# Nanobody mutations against a Hugenholtzia roseola transposase family protein

Target, a transposase family protein from Hugenholtzia roseola (possibly a single domain): MDFSLFISQMQDPRRRVGQRYPFDAMMWMIFLSIACGYESSRKMASFCKAQEDLFVRHFKLKHGVPSHVTFHSLLFHLNSHLFCDAF

Starting nanobody, numbered sequentially along the chain: QVQLVESGGGLAKPGGSLRLSCVATGTIVSISTMGWYRQAPGKDRELVAEIFISGSTDYADSVKGRFTISRDDAKNAVYLQMSDLKSEDTAVYYCNIIRFKIGESWLESSSYWGQGTRVTVSS

Folding the sequences together gives this model.
């Protein structure tokens, strides 16, 4: 099962709040950051910032790359919905 | 090591339809941005449509509402459905895939191009 299919089966936990970044893009940025060794919201934000042109271009981001607060907020919501405390 | 095979080009009448296909062989490319470009005689290669890693799409203004890009990641394929064809759509169409690799601490990319498939729209 590839990651695209996995994401497509998930529901965005940020429903009913304005969404600056598409859910699929956020999940891809989290996955790629972890795969490159950046496992905290601050490191994810730093990683995406260091490669900002790549992420903005290829994820069609209109507002630059996410801040660490943006990553933290999504990861927090995912934990509360997944019954998993491994974060 | 990624090889792209395009098909589906040919001769069409104005108002007609064609479906271009591009299949990537070799290493599986599930993490990629895919697109179609075209080059008419005497002109620069131009973007026609892209489908990004996030699933979002983008189209040249000249083809909006007439062309649709899609992808099938299980087949490592990207498609361009062309409808309401016009003579100005006559060009060689090129498939492009940008494959992303995970380095030790860095995301790397490589761009791959097909050989091109000719589309001719004439009355």
């Amino acid at each position: 099962m590839d990651f695209s299919l996995f994401i497509s089966q998930m529901q965005d936990p940020r429903r009913r709040v304005g969404q600056r970044y598409p859910f699929d893009a956020m999940m891809w940025m989290i996955f790629l950051s972890i795969a490159c060794g950046y496992e905290s919201s601050r490191k994810m934000a730093s990683f995406c910032k260091a490669q900002e042109d790549l992420f903005v271009r290829h994820f069609k981001l209109k507002h630059g790359v996410p801040s660490h607060v943006t990553f933290h907020s999504l990861l927090f919501h995912l934990n509360s919905h997944l019954f998993c405390d491994a974060f | 090591q990624v090889q792209l095979v395009e098909s589906g080009g040919g001769l069409a009448k104005p108002g007609g339809s064609l479906r271009l296909s591009c299949v990537a062989t070799g290493t599986i490319v599930s993490i990629s941005t895919m697109g179609w470009y075209r080059q008419a005689p005497g002109k620069d290669r131009e973007l026609v449509a892209e489908i990004f890693i996030s699933g979002s799409t983008d189209y040249a203004d000249s083809v909006k509402g007439r062309f649709t890009i899609s992808r099938d990641d299980a087949k490592n394929a990207v498609y361009l459905q062309m409808s309401d064809l016009k003579s100005e759509d006559t060009a060689v169409y090129y498939c492009n895939i940008i494959r992303f690799k995970i380095g030790e601490s860095w995301l790397e990319s490589s761009s791959y191009w097909g050989q091109g498939t000719r589309v001719t729209v004439s009355s």

All structures and binding outcomes here are computed predictions, not measurements.

## Trial 1

How do F52V and S54F together affect the nanobody's CDR2?

Predicted affinity falls sharply. Originally, Phe52 packs against target Arg57, His58 and Lys60, and Ser54 against target Ala25 and Phe59. The variant has no reliable pose, so lost packing at 52 cannot be distinguished from crowding at 54.

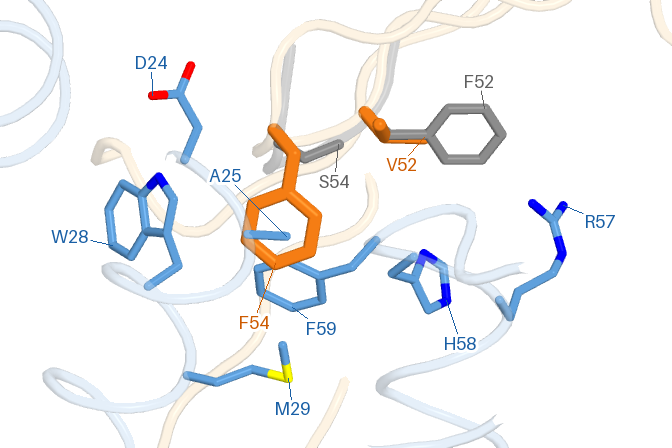
F52V and S54F overlaid on the incumbent's pose near target Arg57, His58 and Phe59, with old side chains gray, new ones orange and target residues blue. Dashes in these pictures mark polar contacts in a single prediction; the text follows the consensus of the predictions, so the two can differ.

## Trial 2

What does F52Y do alone?

It is predicted to be very harmful. Tyrosine only adds a hydroxyl to the ring lying against target Arg57, His58 and Lys60, yet no dependable complex emerges. That polar tip may lack room or a partner.

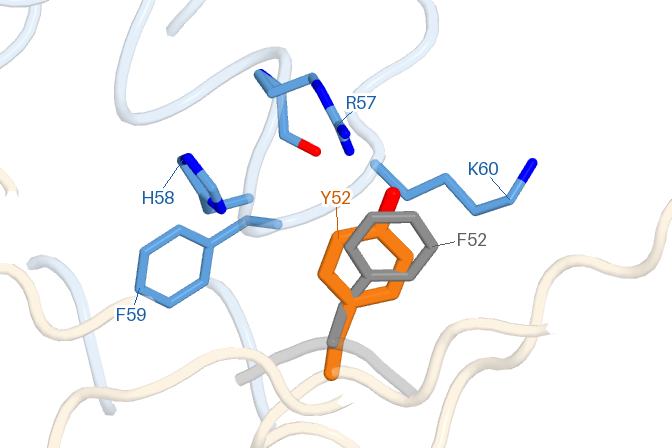
F52Y overlaid on the incumbent's pose beside target Arg57, His58 and Lys60.

## Trial 3

What follows from I98D in CDR3?

Predicted affinity rises, and this variant becomes the incumbent. Ile98 packs against target His58, whereas Asp98 forms a salt bridge with target Arg57. Binder Leu107 also gains packing on target Gln51. The charge pair seems to outweigh some lost CDR2 contacts, including Ile53's backbone hydrogen bond to target His58.

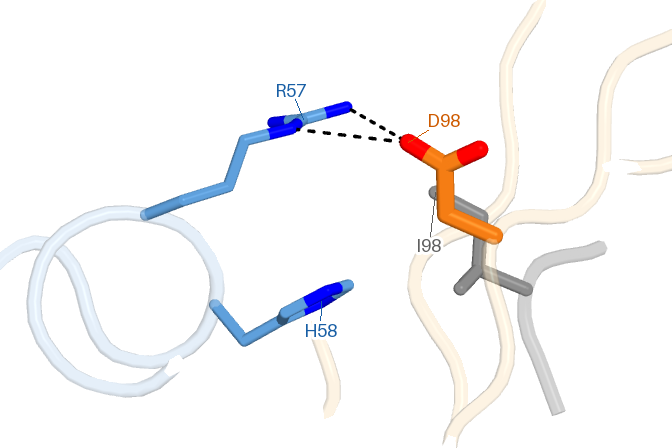
I98D with target Arg57 and His58.

## Trial 4

How does S109G in CDR3 compare with the incumbent?

It ranks far lower. Ser109 only grazes target Leu54, so direct contact hardly explains why the variant has no reliable pose. Glycine's flexibility may unsettle the loop.

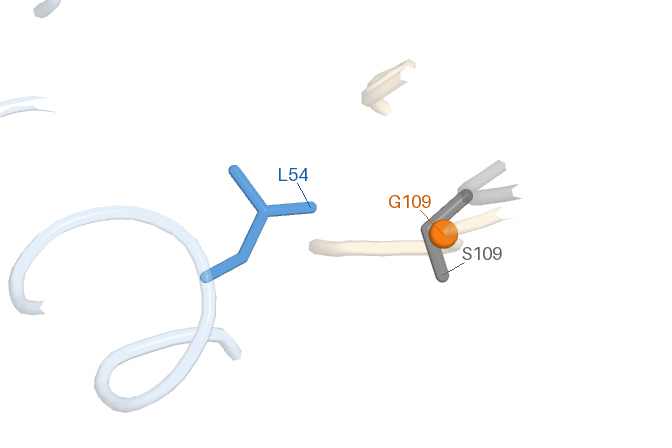
S109G overlaid on the incumbent's pose near target Leu54.

## Trial 5

What is the effect of E50P in CDR2?

The mutation is predicted to be severely damaging. Glu50 forms a salt bridge with target Arg57, and with proline the complex cannot be modelled convincingly. Proline removes the charge and constrains the backbone, and either could be responsible.

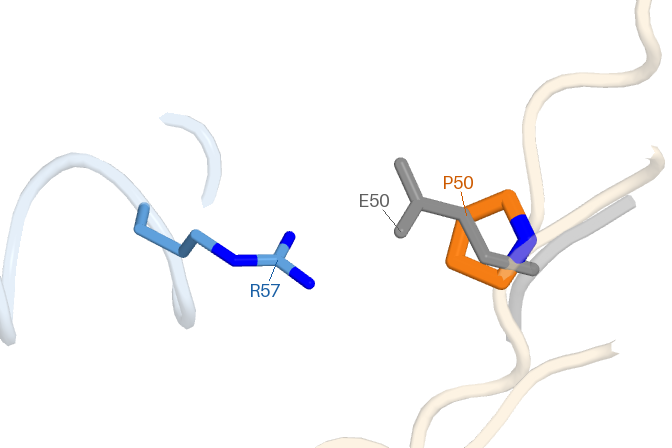
E50P overlaid on the incumbent's pose near target Arg57.

## Trial 6

How does F52V fare by itself, with Asp98 present?

It is predicted to be harmless, though no improvement, so Phe52 stays. Valine packs against target His58 and Lys60 as the ring does, and binder Glu50 gains a salt bridge to Lys60. An aromatic ring appears unnecessary here. This casts suspicion on S54F in trial 1, although that variant also lacked Asp98.

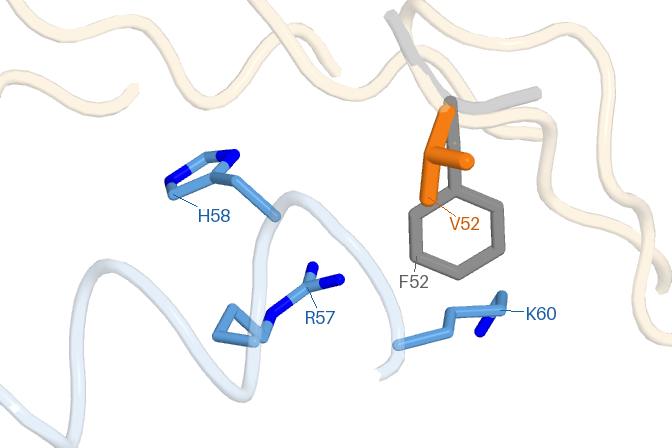
F52V with target Arg57, His58 and Lys60.

## Trial 7

What happens with D98N in CDR3?

Predicted affinity falls steeply, and the pose becomes uncertain. Asparagine resembles aspartate in shape but lacks the charge for a salt bridge with target Arg57. Charge is probably not the whole story, since the starting design holds a pose with neutral Ile98, which can at least pack against target His58.

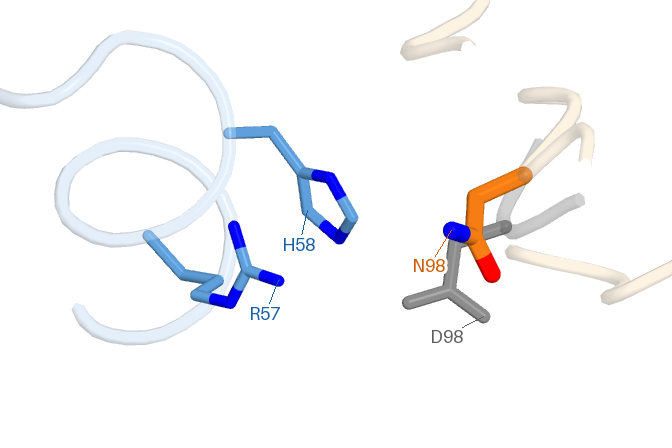
D98N with target Arg57 and His58.

## Trial 8

Where does combining I31L in CDR1 with E104G in CDR3 lead?

The variant ranks far lower. In the incumbent, Ile31 packs against target Trp28, while Glu104 just brushes target Cys36. With no trustworthy pose for the variant, this trial cannot separate a reshaped hydrophobic contact from a more flexible, less acidic loop.

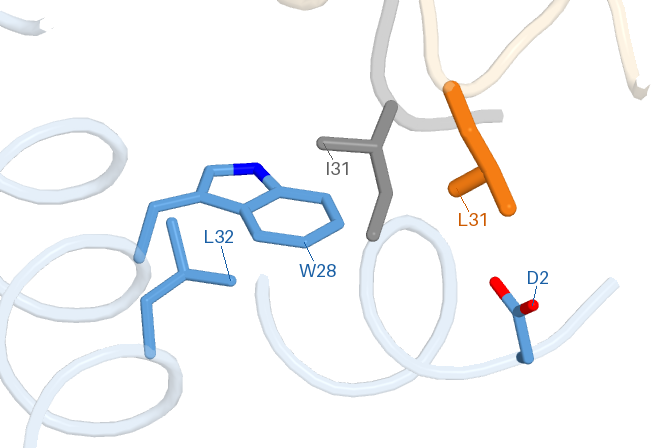
I31L overlaid on the incumbent's pose near target Trp28 and Leu32.

## Trial 9

What comes of E50W in CDR2 with W106T in CDR3?

The pair is predicted to be harmful, and no convincing pose results. Tryptophan cannot reproduce Glu50's salt bridge to target Arg57. Threonine replaces a large ring that lightly touches target Cys36, Phe47 and Gln51. Either loss could matter.

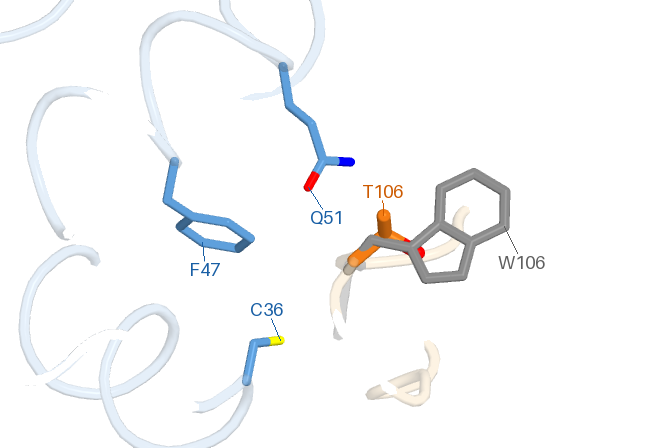
W106T with target Cys36, Phe47 and Gln51.

## Trial 10

How do T33Y in CDR1 and D58Y in CDR2 perform together?

Predicted affinity falls a long way. Thr33 hydrogen-bonds to target His58, and binder Asp58 forms a salt bridge with target Lys60. Bulky rings may disrupt either polar pairing, but the variant's pose is too uncertain to tell.

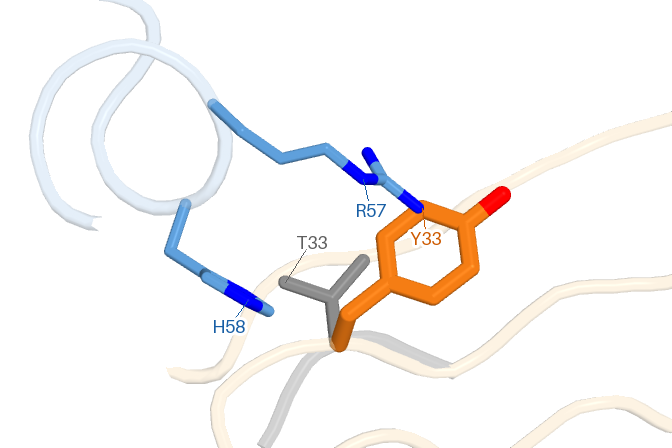
T33Y overlaid on the incumbent's pose near target Arg57 and His58.

## Trial 11

What do S30L in CDR1 and S105R in CDR3 do as a pair?

They are predicted to be advantageous, and both pass into the new incumbent. Ser30 scarcely reaches target Trp28, whereas the larger, hydrophobic Leu30 packs against it. Arg105 keeps serine's backbone hydrogen bond to target Tyr38. The added packing is a plausible cause, but neither mutation is tested alone.

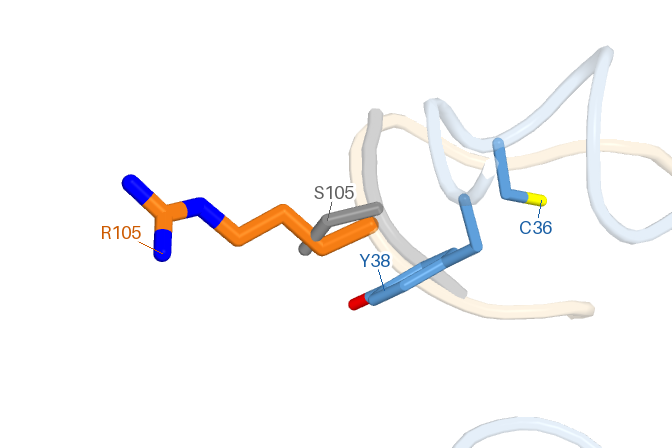
S105R with target Cys36 and Tyr38.

## Trial 12

What is the consequence of W106G in CDR3?

It is predicted to be highly damaging. Trp106 packs against target Gln51, while glycine merely skims target Cys36. Its neighbours also lose backbone hydrogen bonds, Arg105 to target Tyr38 and Leu107 to target Gln51. The tryptophan probably helps hold this stretch in position.

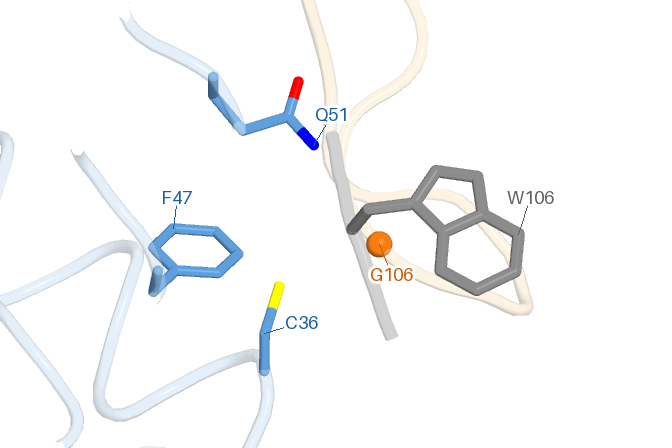
W106G with target Cys36, Phe47 and Gln51.

## Trial 13

How does D98K in CDR3 rank?

It ranks far lower. The salt bridge to target Arg57 disappears, Lys98 makes only glancing contact with target His58, and binder Ser56 loses its hydrogen bond to target Lys60. A positive charge likely suits this basic patch poorly. Aspartate leads isoleucine, asparagine and lysine here, consistent with a preference for an acid.

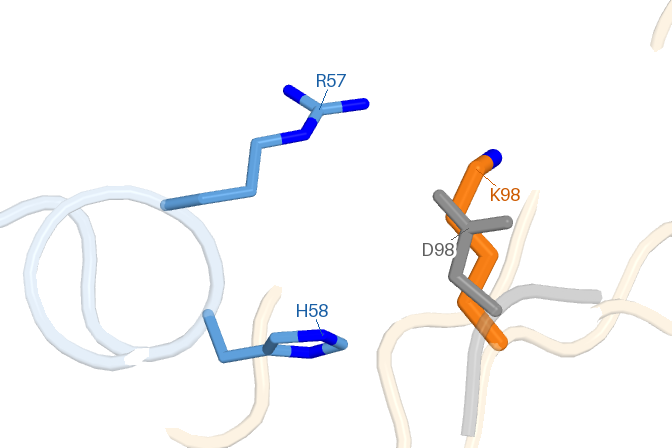
D98K with target Arg57 and His58.

## Trial 14

What does R105K in CDR3 change?

It is predicted to be tolerated, with no real gain, so Arg105 remains. Lysine retains the positive charge and the hydrogen bond to target Tyr38. That bond comes from the backbone, which would explain why serine, arginine and lysine all make it.

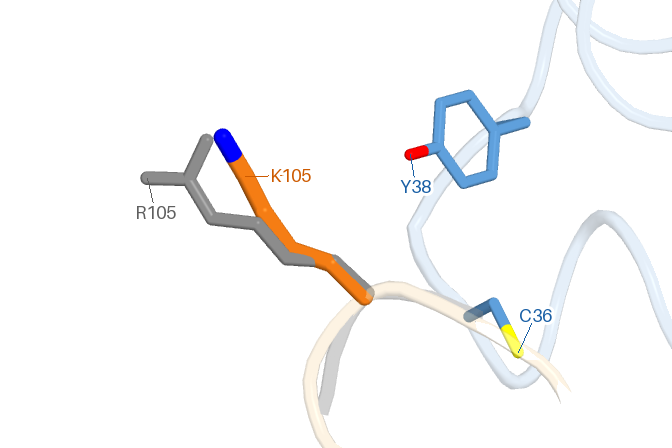
R105K with target Cys36 and Tyr38.

## Trial 15

What results from L30F in CDR1 together with D58A in CDR2?

Predicted affinity falls. Phe30 keeps leucine's contact with target Trp28 and also reaches target Phe31, while binder Arg105 and Ser109 gain hydrogen bonds. However, Ala58 forfeits the salt bridge to target Lys60, binder Ser56 loses its bond to that lysine, and Leu107 leaves target Phe47. The polar losses may outweigh the gains, though neither mutation is isolated.

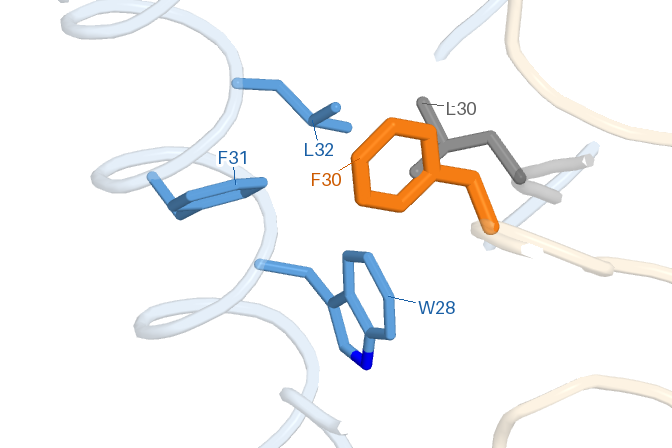
L30F with target Trp28, Phe31 and Leu32.

## Trial 16

What effect does T57I have in CDR2?

Predicted affinity is essentially unchanged, and the incumbent stands. Thr57 hardly meets target Lys60, and isoleucine finds no consistent partner. This position appears to contribute little to the interface.

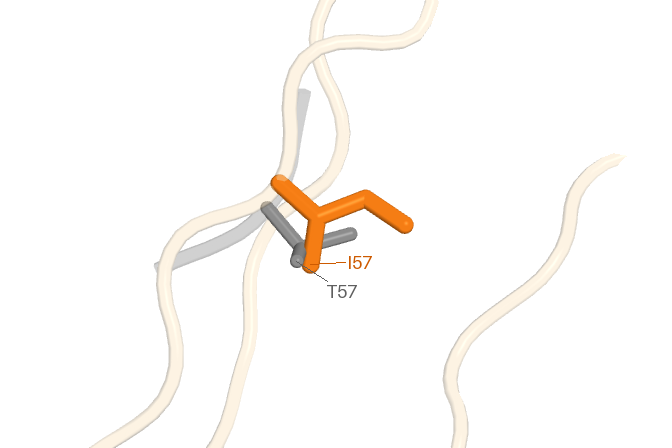
T57I, with no target residue close enough to be drawn.

## Trial 17

How does I31L in CDR1 fare alone on the current incumbent?

It is predicted to be helpful and is carried forward. Ile31 packs against target Trp28 and Phe59, while Leu31 packs only against Trp28, so the contacts do not explain the gain. The result points toward E104G as the problem in trial 8, although positions 30 and 105 have changed since then.

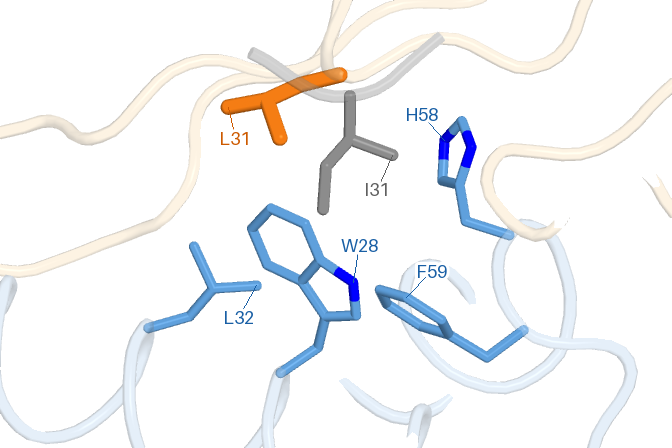
I31L with target Trp28, Leu32, His58 and Phe59.

## Trial 18

What does S54A do in CDR2?

The variant ranks lower, so Ser54 is kept. Serine lightly touches target Asp24, and alanine has no stable contact. Binder Ser56 also loses its hydrogen bond to target Lys60, Thr33 its packing on target Arg57, and Leu107 its packing on target Cys36. Removing the hydroxyl may shift how the nanobody sits.

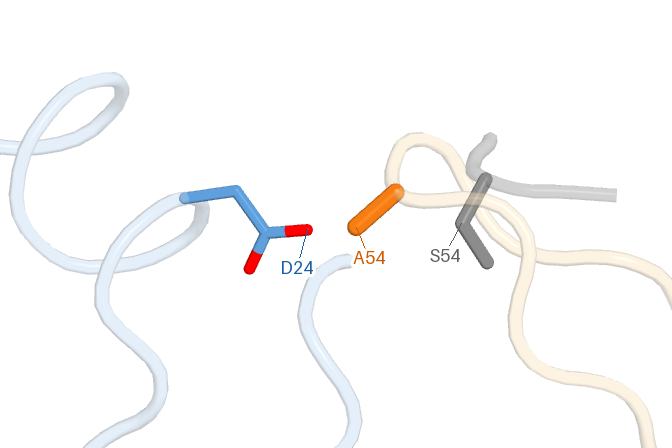
S54A with target Asp24.

## What the target wants from a binder

The best design, from trial 17, carries S30L, I31L, I98D and S105R. It ranks far higher than the start, and its interface is predicted with moderate confidence.

Its sequence is: QVQLVESGGGLAKPGGSLRLSCVATGTIVLLSTMGWYRQAPGKDRELVAEIFISGSTDYADSVKGRFTISRDDAKNAVYLQMSDLKSEDTAVYYCNIDRFKIGERWLESSSYWGQGTRVTVSS

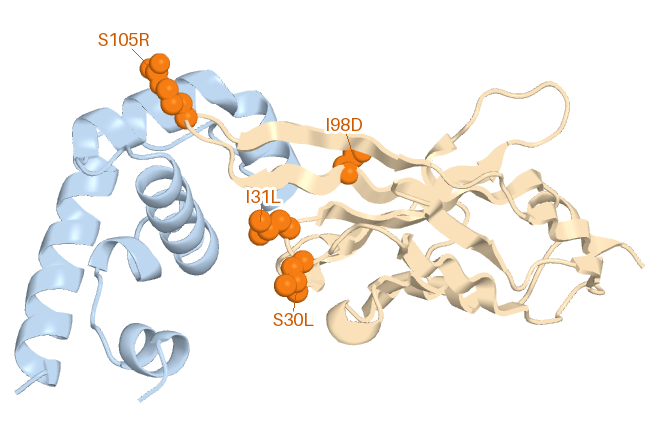
The final complex, with the target pale blue, the binder pale orange and side chains that differ from the start as orange spheres.

The predictions favor acids facing the target's basic patch: Glu50 and Asp98 pair with target Arg57, and Asp58 with target Lys60. Small hydroxyl side chains add hydrogen bonds, Thr33 to target His58 and Ser56 to Lys60. Nearby, position 52 accepts hydrophobic phenylalanine or valine, and serine is preferred at 54.

On the target's nonpolar helical surface, the predictions favor hydrophobic side chains. Binder Leu31 and Ile53 cover target Trp28, while Phe100, Ile102 and Leu107 gather around target Leu32, with Leu107 also reaching Cys36, Phe47, Leu54 and Phe55. Leu30 arrives in a favorable pair, but is not among the final model's main contacts. Trp106 packs against target Gln51 and seems to support the backbone hydrogen bonds on either side, while position 105 takes arginine or lysine.

The predictions disfavor replacing the acids at 50, 58 and 98 (although 58 is only changed in pairs), placing glycine at 106 or 109, and using alanine at 54. Tyrosine at 52 also fares badly, in its one test on the starting design.